Tuning a nanobody against a tetratricopeptide repeat protein

The target is a tetratricopeptide repeat protein, or possibly one domain of it, from a Planctomycetota bacterium. The site lies on its helices and adjoining loops, where hydrophobic side chains sit beside acidic ones. Every structure and binding effect described here is computed, and none has been measured.

The target sequence: MPTIDEIQDLLRKEPGDVFLNYSLAMVQKKEGLDDEALASFDRCIELEPDYIAAWFHKGMFLAALGETEKAKAVLEAGIERARGCGDEHALGEMSEFLATLHA

The starting nanobody: QVQLVESGGGSVQAGGSLRLSCAASGSTSSIFAMGWFRQAPGKEREGVAALYVRYGLTYYANSVKGRFTVSLDNAKNTVYLQMNSLKPEDTALYYCAASDRPRWFGLDPSDFNYWGQGTQVTVSA

The two are predicted to dock like this:
């Protein structure tokens, strides 16, 4: 796994790079930096609202944190984005996960 | 469409070294990440190492960190895996993989959409 320092070094040169912000979120999540990870996911979505992976992983992370209603809201918004840009695979994945939360 | 061809596998004694090569051809400008996976008999395919082509970031499985090095020759569209201090546990079929999707993270095989045929690495005690 890349380190937070390695990703942050690259972000100093390209702070608006969506993939680098996404990678930071994923590493922060793995490291247990929950608030930081959620903020980094939000930055991905701000930079590129059609970066579907950020919606999906944020939603799953919120669910894992017990924030089920927030998770549902994020996943529903991500599904609408995936539908709008024609990403049928991501739409299906998020819809499947969302269904597990309505039980 | 991307084609991947591995080479460099073989048999070595424990403590030895091998260097695997993976040449990419076809639509190589779309490649976002290249990496190495392995599968031992009766086990799931597992990620070994990957490199994010644009960023130069590398990702290693904990079991190989410090012993294996992934690198890229952009001019040849070739990724290498330098394997040092080899152990019998490293015995496996090694696959080259590539992804053209920027949503990739980690060493999950489901994130890679192009695969080579594999090259065998056997490490004897």
């Amino acid at each position: 796994m890349p380190t937070i320092d390695e990703i942050q070094d690259l972000l100093r040169k390209e702070p608006g790079d969506v993939f680098l912000n996404y990678s930071l979120a994923m590493v922060q999540k793995k490291e247990g930096l929950d608030d930081e990870a959620l903020a980094s996911f939000d930055r991905c979505i701000e930079l590129e609202p059609d970066y579907i992976a950020a919606w999906f992983h944020k939603g799953m992370f919120l669910a894992a944190l017990g924030e089920t209603e927030k998770a549902k809201a994020v996943l529903e918004a991500g599904i609408e984005r995936a539908r709008g840009c024609g990403d049928e695979h991501a739409l299906g994945e998020m819809s499947e996960f969302l269904a597990t939360l309505h039980a | 469409q991307v084609q991947l061809v591995e080479s460099g596998g073989g048999s070595v004694q424990a403590g030895g070294s091998l260097r695997l090569s993976c040449a990419a051809s076809g639509s190589t400008s779309s490649i976002f990440a290249m990496g190495w996976f392995r599968q031992a008999p009766g086990k799931e395919r597992e990620g070994v190492a990957a490199l994010y082509v644009r960023y130069g970031l590398t990702y290693y499985a904990n079991s190989v960190k410090g012993r294996f090095t992934v690198s890229l020759d952009n001019a040849k569209n070739t990724v290498y895996l330098q394997m040092n201090s080899l152990k019998p546990e490293d015995t496996a079929l090694y696959y080259c993989a590539a992804s053209d999707r920027p949503r990739w993270f980690g060493l999950d095989p489901s994130d890679f959409n192009y695969w080579g045929q594999g090259t065998q690495v056997t490490v004897s005690a």

Residues are numbered sequentially along each chain, without an antibody numbering scheme. At the start, the binder's CDR1 and CDR2 loops gather around target Phe19 and the region before it, while CDR3 reaches target Tyr51 and the helix carrying Met26. Each step mutates the best design so far, called the parent.

What happens when two binder phenylalanines gain a hydroxyl, in F32Y + F105Y? Phe32 in CDR1 rests on target Phe19, and Phe105 in CDR3 lies against target Ser23, Met26 and Val27. The pair is predicted to be harmful. Tyr32 finds no lasting partner, and Tyr105 shifts to target Tyr22 and Met26. These largely hydrophobic spots may have little use for a hydroxyl, though either mutation could be responsible.

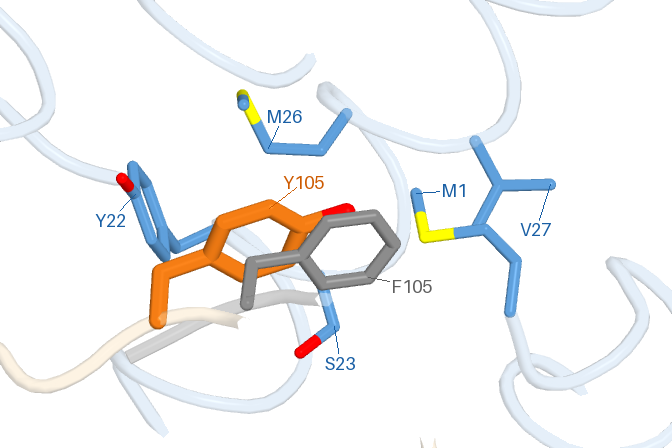
F105Y near target Ser23, Met26 and Val27, with the old side chain in gray, the new one in orange and target residues in blue. Throughout, dashed lines are the polar contacts of just the one model drawn; some don't hold up in repeat predictions, and the text doesn't count them.

Can CDR2 take a charge with L57D? The binder's Leu57 sits against target Pro2 and Leu10. The mutation is predicted to be very harmful, and the binder has no reliable placement. A carboxylate is probably a poor replacement for leucine on this greasy patch.

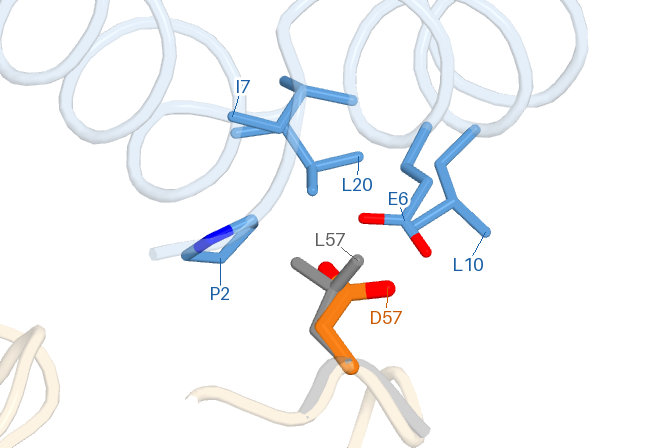
L57D laid onto the parent's pose, near target Pro2, Glu6, Ile7 and Leu10.

What about T58Y, next door? The binder's Thr58 only grazes target Met1 and Pro2. This one is predicted to be harmful, again without a dependable pose. The threonine's faint contacts do not explain why.

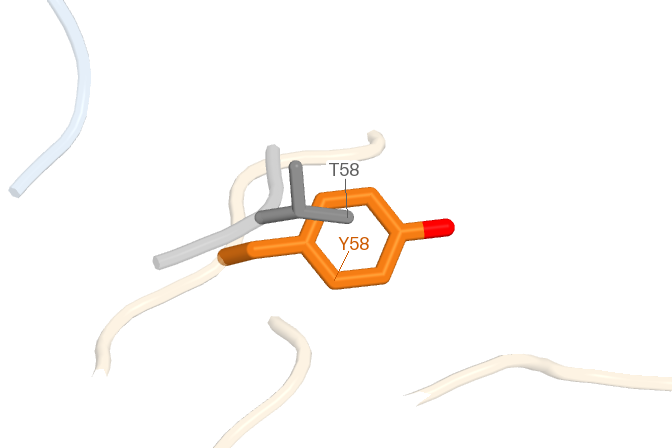
T58Y, with no target residue close enough to draw.

How does trading three aromatics, in F32V + Y52I + Y59D, turn out? Binder Phe32 and Tyr52 both touch target Phe19, while binder Tyr59 covers target Met1 and Pro2. The combination is predicted to be harmful. Val32 loses its hold, Ile52 still meets Phe19, and Asp59 hydrogen-bonds to the Met1 backbone but leaves Pro2. The new bond may not repay the lost packing.

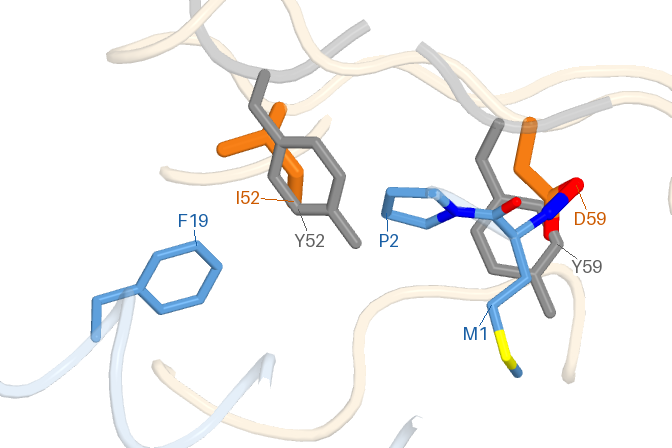
Y59D and Y52I with target Met1, Pro2 and Phe19.

And F32L + Y55Q + L57P? Binder Phe32 and Leu57 hold the contacts already described, and Tyr55 in CDR2 hydrogen-bonds to target Asp17 while lying against it, Phe19 and Leu20. Together the mutations are predicted to be very harmful. No trustworthy pose emerges, plausibly because three packing side chains change at once and proline constrains the loop.

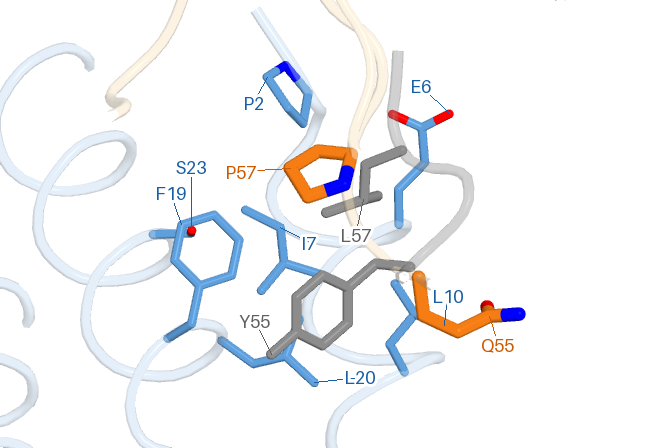
Y55Q and L57P laid onto the parent's pose, near target Pro2, Leu10, Phe19 and Leu20.

What does Y55D + R101K do? It replaces that same binder tyrosine, along with Arg101 in CDR3, which has no regular partner. The result is predicted to be very harmful, with the binder's position left uncertain. Asp55 is the likelier cause, since it would remove a ring and put negative charge beside target Asp17.

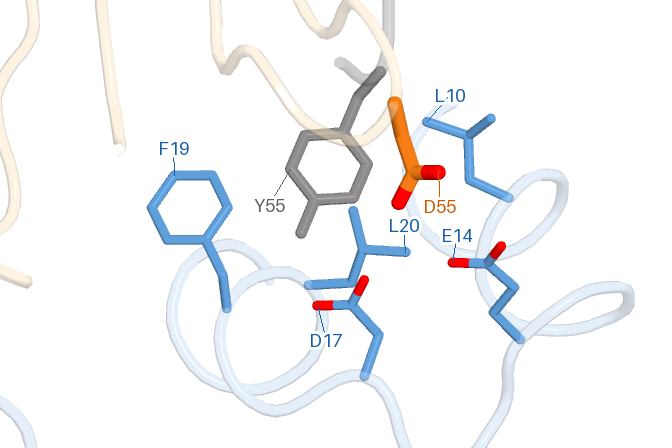
Y55D near target Glu14, Asp17, Phe19 and Leu20.

How does CDR3 respond to P102K + W104H? The backbone of binder Pro102 hydrogen-bonds to target Tyr51, and binder Trp104 just brushes target Phe19 and Tyr22. This pair is predicted to be helpful and becomes the parent. Lys102 keeps the backbone bond, and His104 makes only light contact. Elsewhere, binder Arg103 gains bonds to target Glu48 and Asp50, and binder Leu57 reaches target Ile7. The loop may settle more easily, though neither mutation can be credited alone.

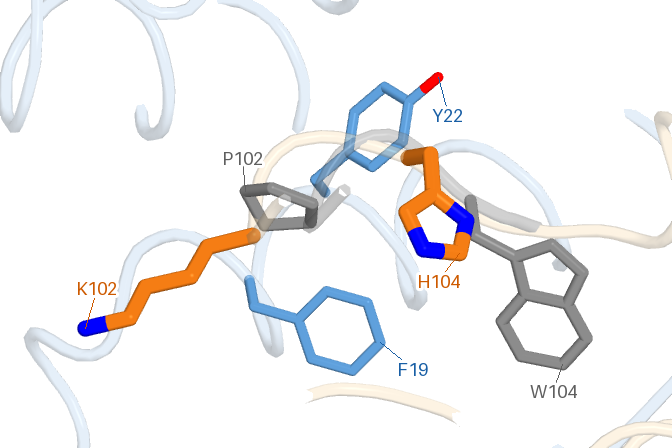
W104H and P102K with target Phe19 and Tyr22.

What follows from R103H? Binder Arg103 now forms a salt bridge with target Glu48, hydrogen-bonds to the Asp50 backbone and leans on Tyr51. Replacing it is predicted to be helpful, so the histidine carries forward. His103 keeps only the packing against Tyr51. The contacts do not account for the gain, though it suggests those polar bonds were worth little.

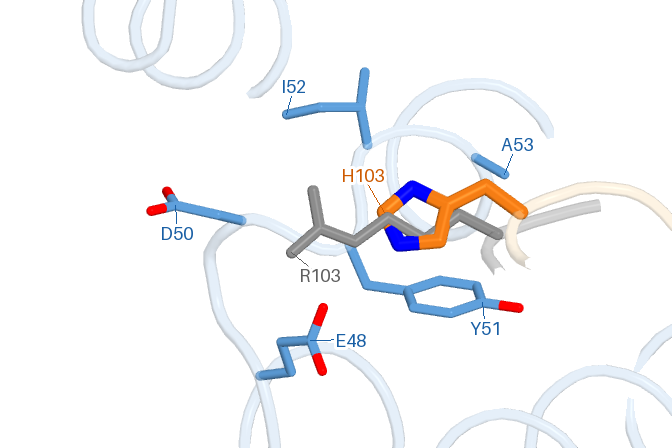
R103H near target Glu48, Asp50 and Tyr51.

What if S99G + K102P + H103R restores two original residues beside a new glycine? Binder Ser99 has no lasting contact, while Lys102 and His103 both engage target Tyr51. The trio is predicted to be helpful and makes the new parent. Pro102 now rests on target Phe19, and Arg103 pairs with target Asp87 and lies against His89. Binder His104 gains hydrogen bonds to target Tyr22 and His57 and packs against Phe56. Gly99 has no steady partner, but its flexibility may let CDR3 take this new position.

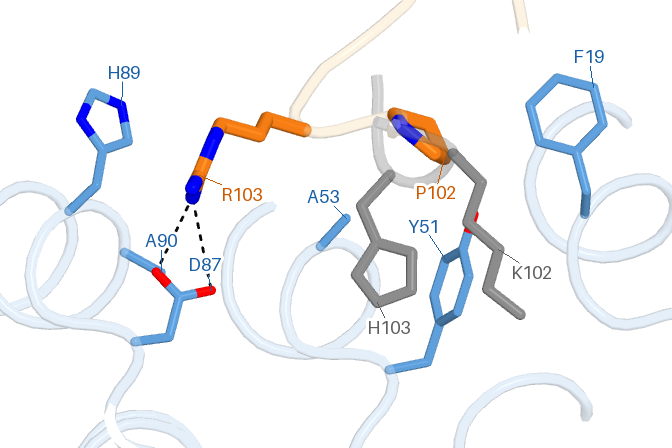
H103R and K102P, with the old binder laid onto the new pose, near target Phe19, Tyr51, Asp87 and His89.

Would another ring serve, as in H104F? Binder His104 hydrogen-bonds through its backbone to target Tyr22, also bonds to target His57 and Glu93, and packs against Phe56 and His57. The swap is predicted to be very harmful. Phe104 merely skims target Phe19, and binder Arg103 leaves target His89. The histidine's ring nitrogens, which phenylalanine lacks, probably help anchor the loop.

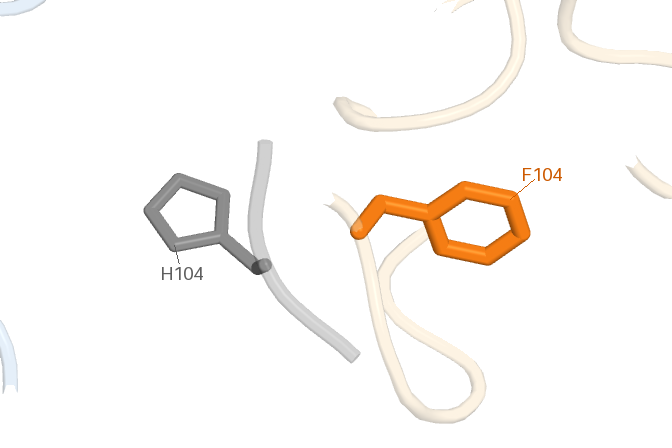
H104F, with the old binder laid onto the new pose and no target residue close enough to draw.

Does it matter which base CDR2 carries, given R54K? Binder Arg54 forms salt bridges with target Glu14 and Asp17. The mutation is predicted to be harmless but no improvement, so the parent stays. Lys54 keeps only the Asp17 bridge, hinting that the second adds little.

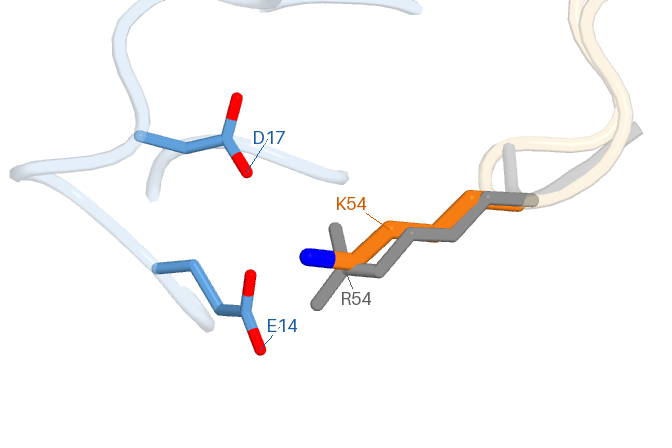
R54K with target Glu14 and Asp17.

How does Y55P + Y59V + P102I fare? Binder Tyr55 holds target Asp17, Phe19 and Leu20, Tyr59 covers Met1 and Pro2, and Pro102 touches Phe19. The set is predicted to be very harmful. Pro55 keeps hydrophobic contacts but loses the Asp17 bond, Val59 reaches only Met1, and Ile102 moves to target Tyr22 and Tyr51. Binder His104 also loses its Tyr22 bond, so the cost may be spread over both loops.

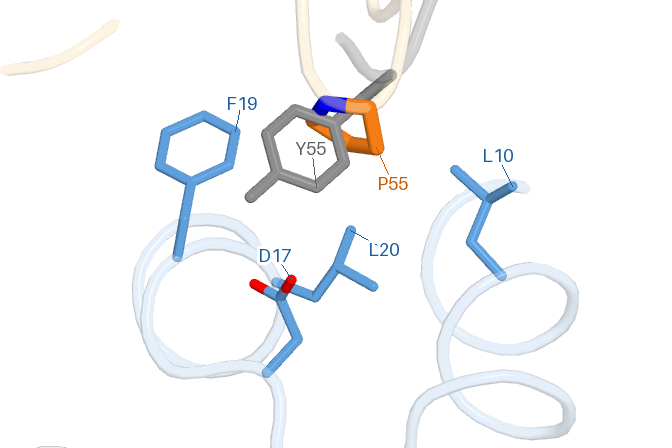
Y55P near target Leu10, Asp17, Phe19 and Leu20.

What comes of D100S + N113D? Neither binder residue, both in CDR3, keeps a contact with the target. The change is predicted to be essentially neutral and is not kept. The replacements find no partners either, which probably explains the tolerance.

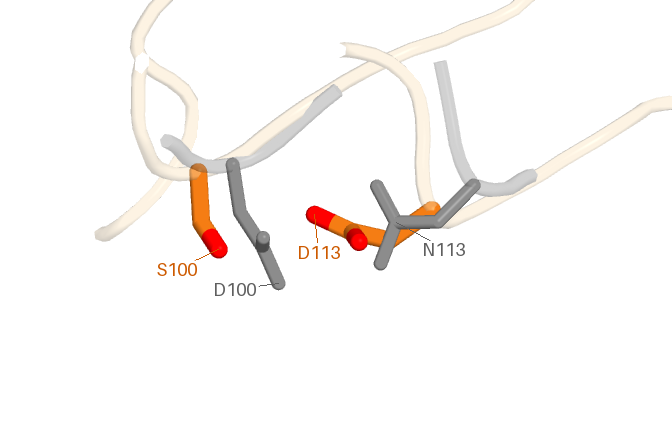
D100S and N113D, with no target residue close enough to draw.

What is the effect of Y55T + R101P + H104F? Binder Tyr55 bonds to target Asp17, Arg101 in this parent pairs with target Asp87, and His104 bonds to target Tyr22, His57 and Glu93. The prediction is that this is very harmful. Thr55 touches only target Leu10 and Leu20, and Pro101 loses the salt bridge. Phe104 does pack against target Phe56, His57 and Glu93 this time, but without hydrogen bonds, suggesting that filling the space is not enough.

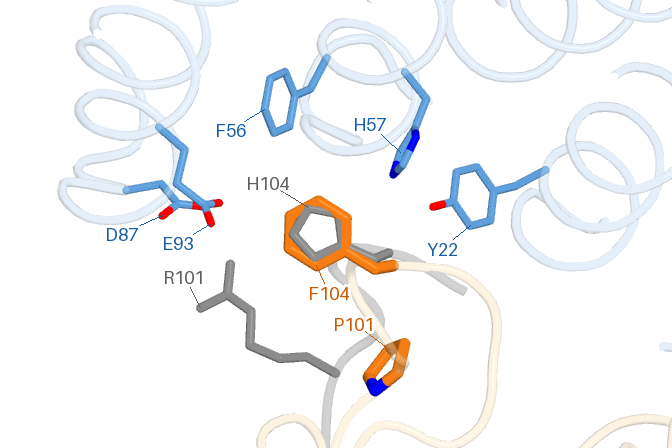
H104F and R101P with target Tyr22, Phe56, His57, Asp87 and Glu93.

Can smaller or more polar side chains stand in, with F32S + L57V + F105Q? Binder Phe32 meets target Phe19, Leu57 covers Pro2, Ile7 and Leu10, and Phe105 spans Pro2, Ser23, Met26 and Val27. These mutations are predicted to be very harmful, leaving no credible pose. Shedding so much hydrophobic surface at once is the likely reason.

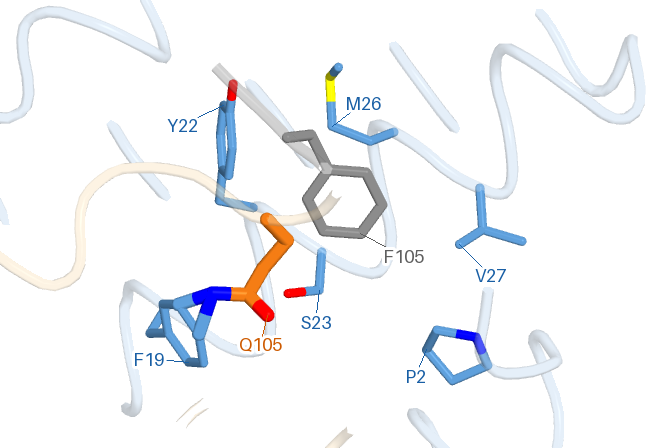
F105Q near target Pro2, Ser23, Met26 and Val27.

Where does Y55W + Y59G + R103N lead? Binder Tyr55 sits at target Asp17, Phe19 and Leu20, Tyr59 at Met1 and Pro2, and Arg103 at Asp87 and His89. This too is predicted to be very harmful. Trp55 preserves the tyrosine's contacts, but Gly59 hardly reaches the target and Asn103 slips to target Ala53. Binder His104 loses its bonds to target Tyr22 and His57. The trouble therefore seems to lie more at binder positions 59 and 103.

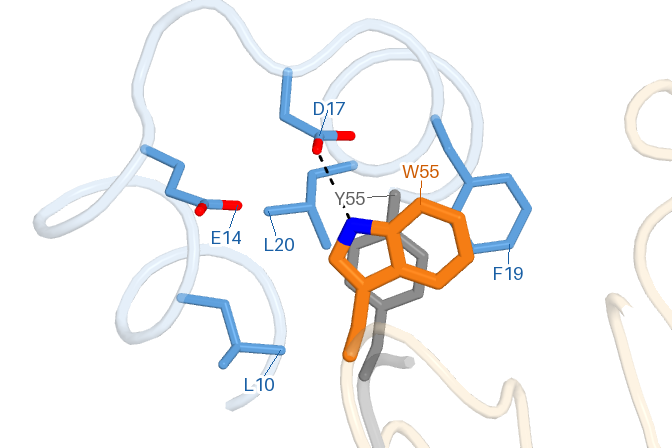
Y55W near target Asp17, Phe19 and Leu20.

What does Y59D + R103N show? Again binder Tyr59 starts on target Met1 and Pro2, and Arg103 on target Asp87 and His89. The pair is predicted to be very harmful. Asp59 keeps both partners and bonds to the Met1 backbone, while Asn103 moves to target Tyr51 and Ala53. Binder His104 once more loses target Tyr22 and Phe56, so the arginine may help hold CDR3 in place, although Asp59 could share the blame.

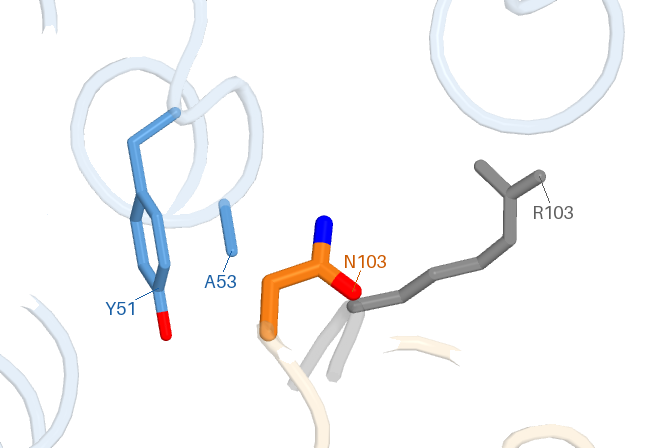
R103N, with the old binder laid onto the new pose, near target Tyr51 and Ala53.

The best design is the parent made by S99G + K102P + H103R. It differs from the start only by S99G + W104H, yet is predicted to bind far better, with a confidently modelled interface.

Its sequence: QVQLVESGGGSVQAGGSLRLSCAASGSTSSIFAMGWFRQAPGKEREGVAALYVRYGLTYYANSVKGRFTVSLDNAKNTVYLQMNSLKPEDTALYYCAAGDRPRHFGLDPSDFNYWGQGTQVTVSA

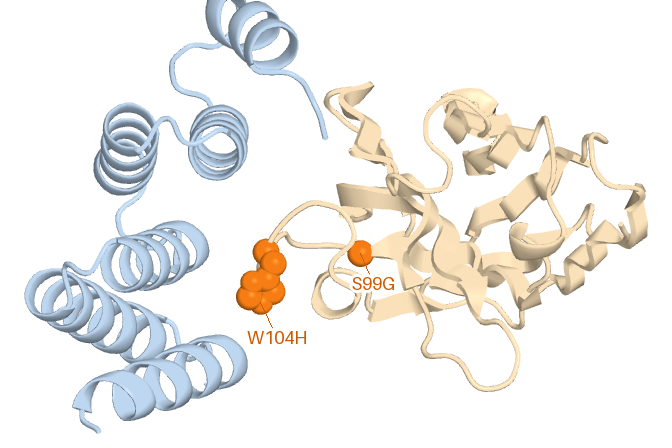
The final complex, with the target in pale blue, the binder in pale orange and side chains that differ from the start as orange spheres.

Against this target, the predictions favor broad hydrophobic cover with a few well-placed polar bonds. Binder Phe32, Tyr52, Tyr55 and Pro102 surround target Phe19, with Tyr55 also bonding to Asp17. Binder Leu57, Tyr59 and Phe105 cover the target's N-terminal patch and the helix around Met26. A positive side chain at binder position 54, arginine or lysine, suits target Asp17. In CDR3, the favored arrangement has Gly99, arginines at 101 and 103 facing target Asp87, and His104 bonding to target Tyr22, His57 and Glu93.

The predictions disfavor aspartate at binder position 57, tyrosine at 58 and phenylalanine at 104. On the weaker evidence of combined mutations, they also argue against shrinking the interface aromatics, putting an acid at 55 or placing asparagine at 103.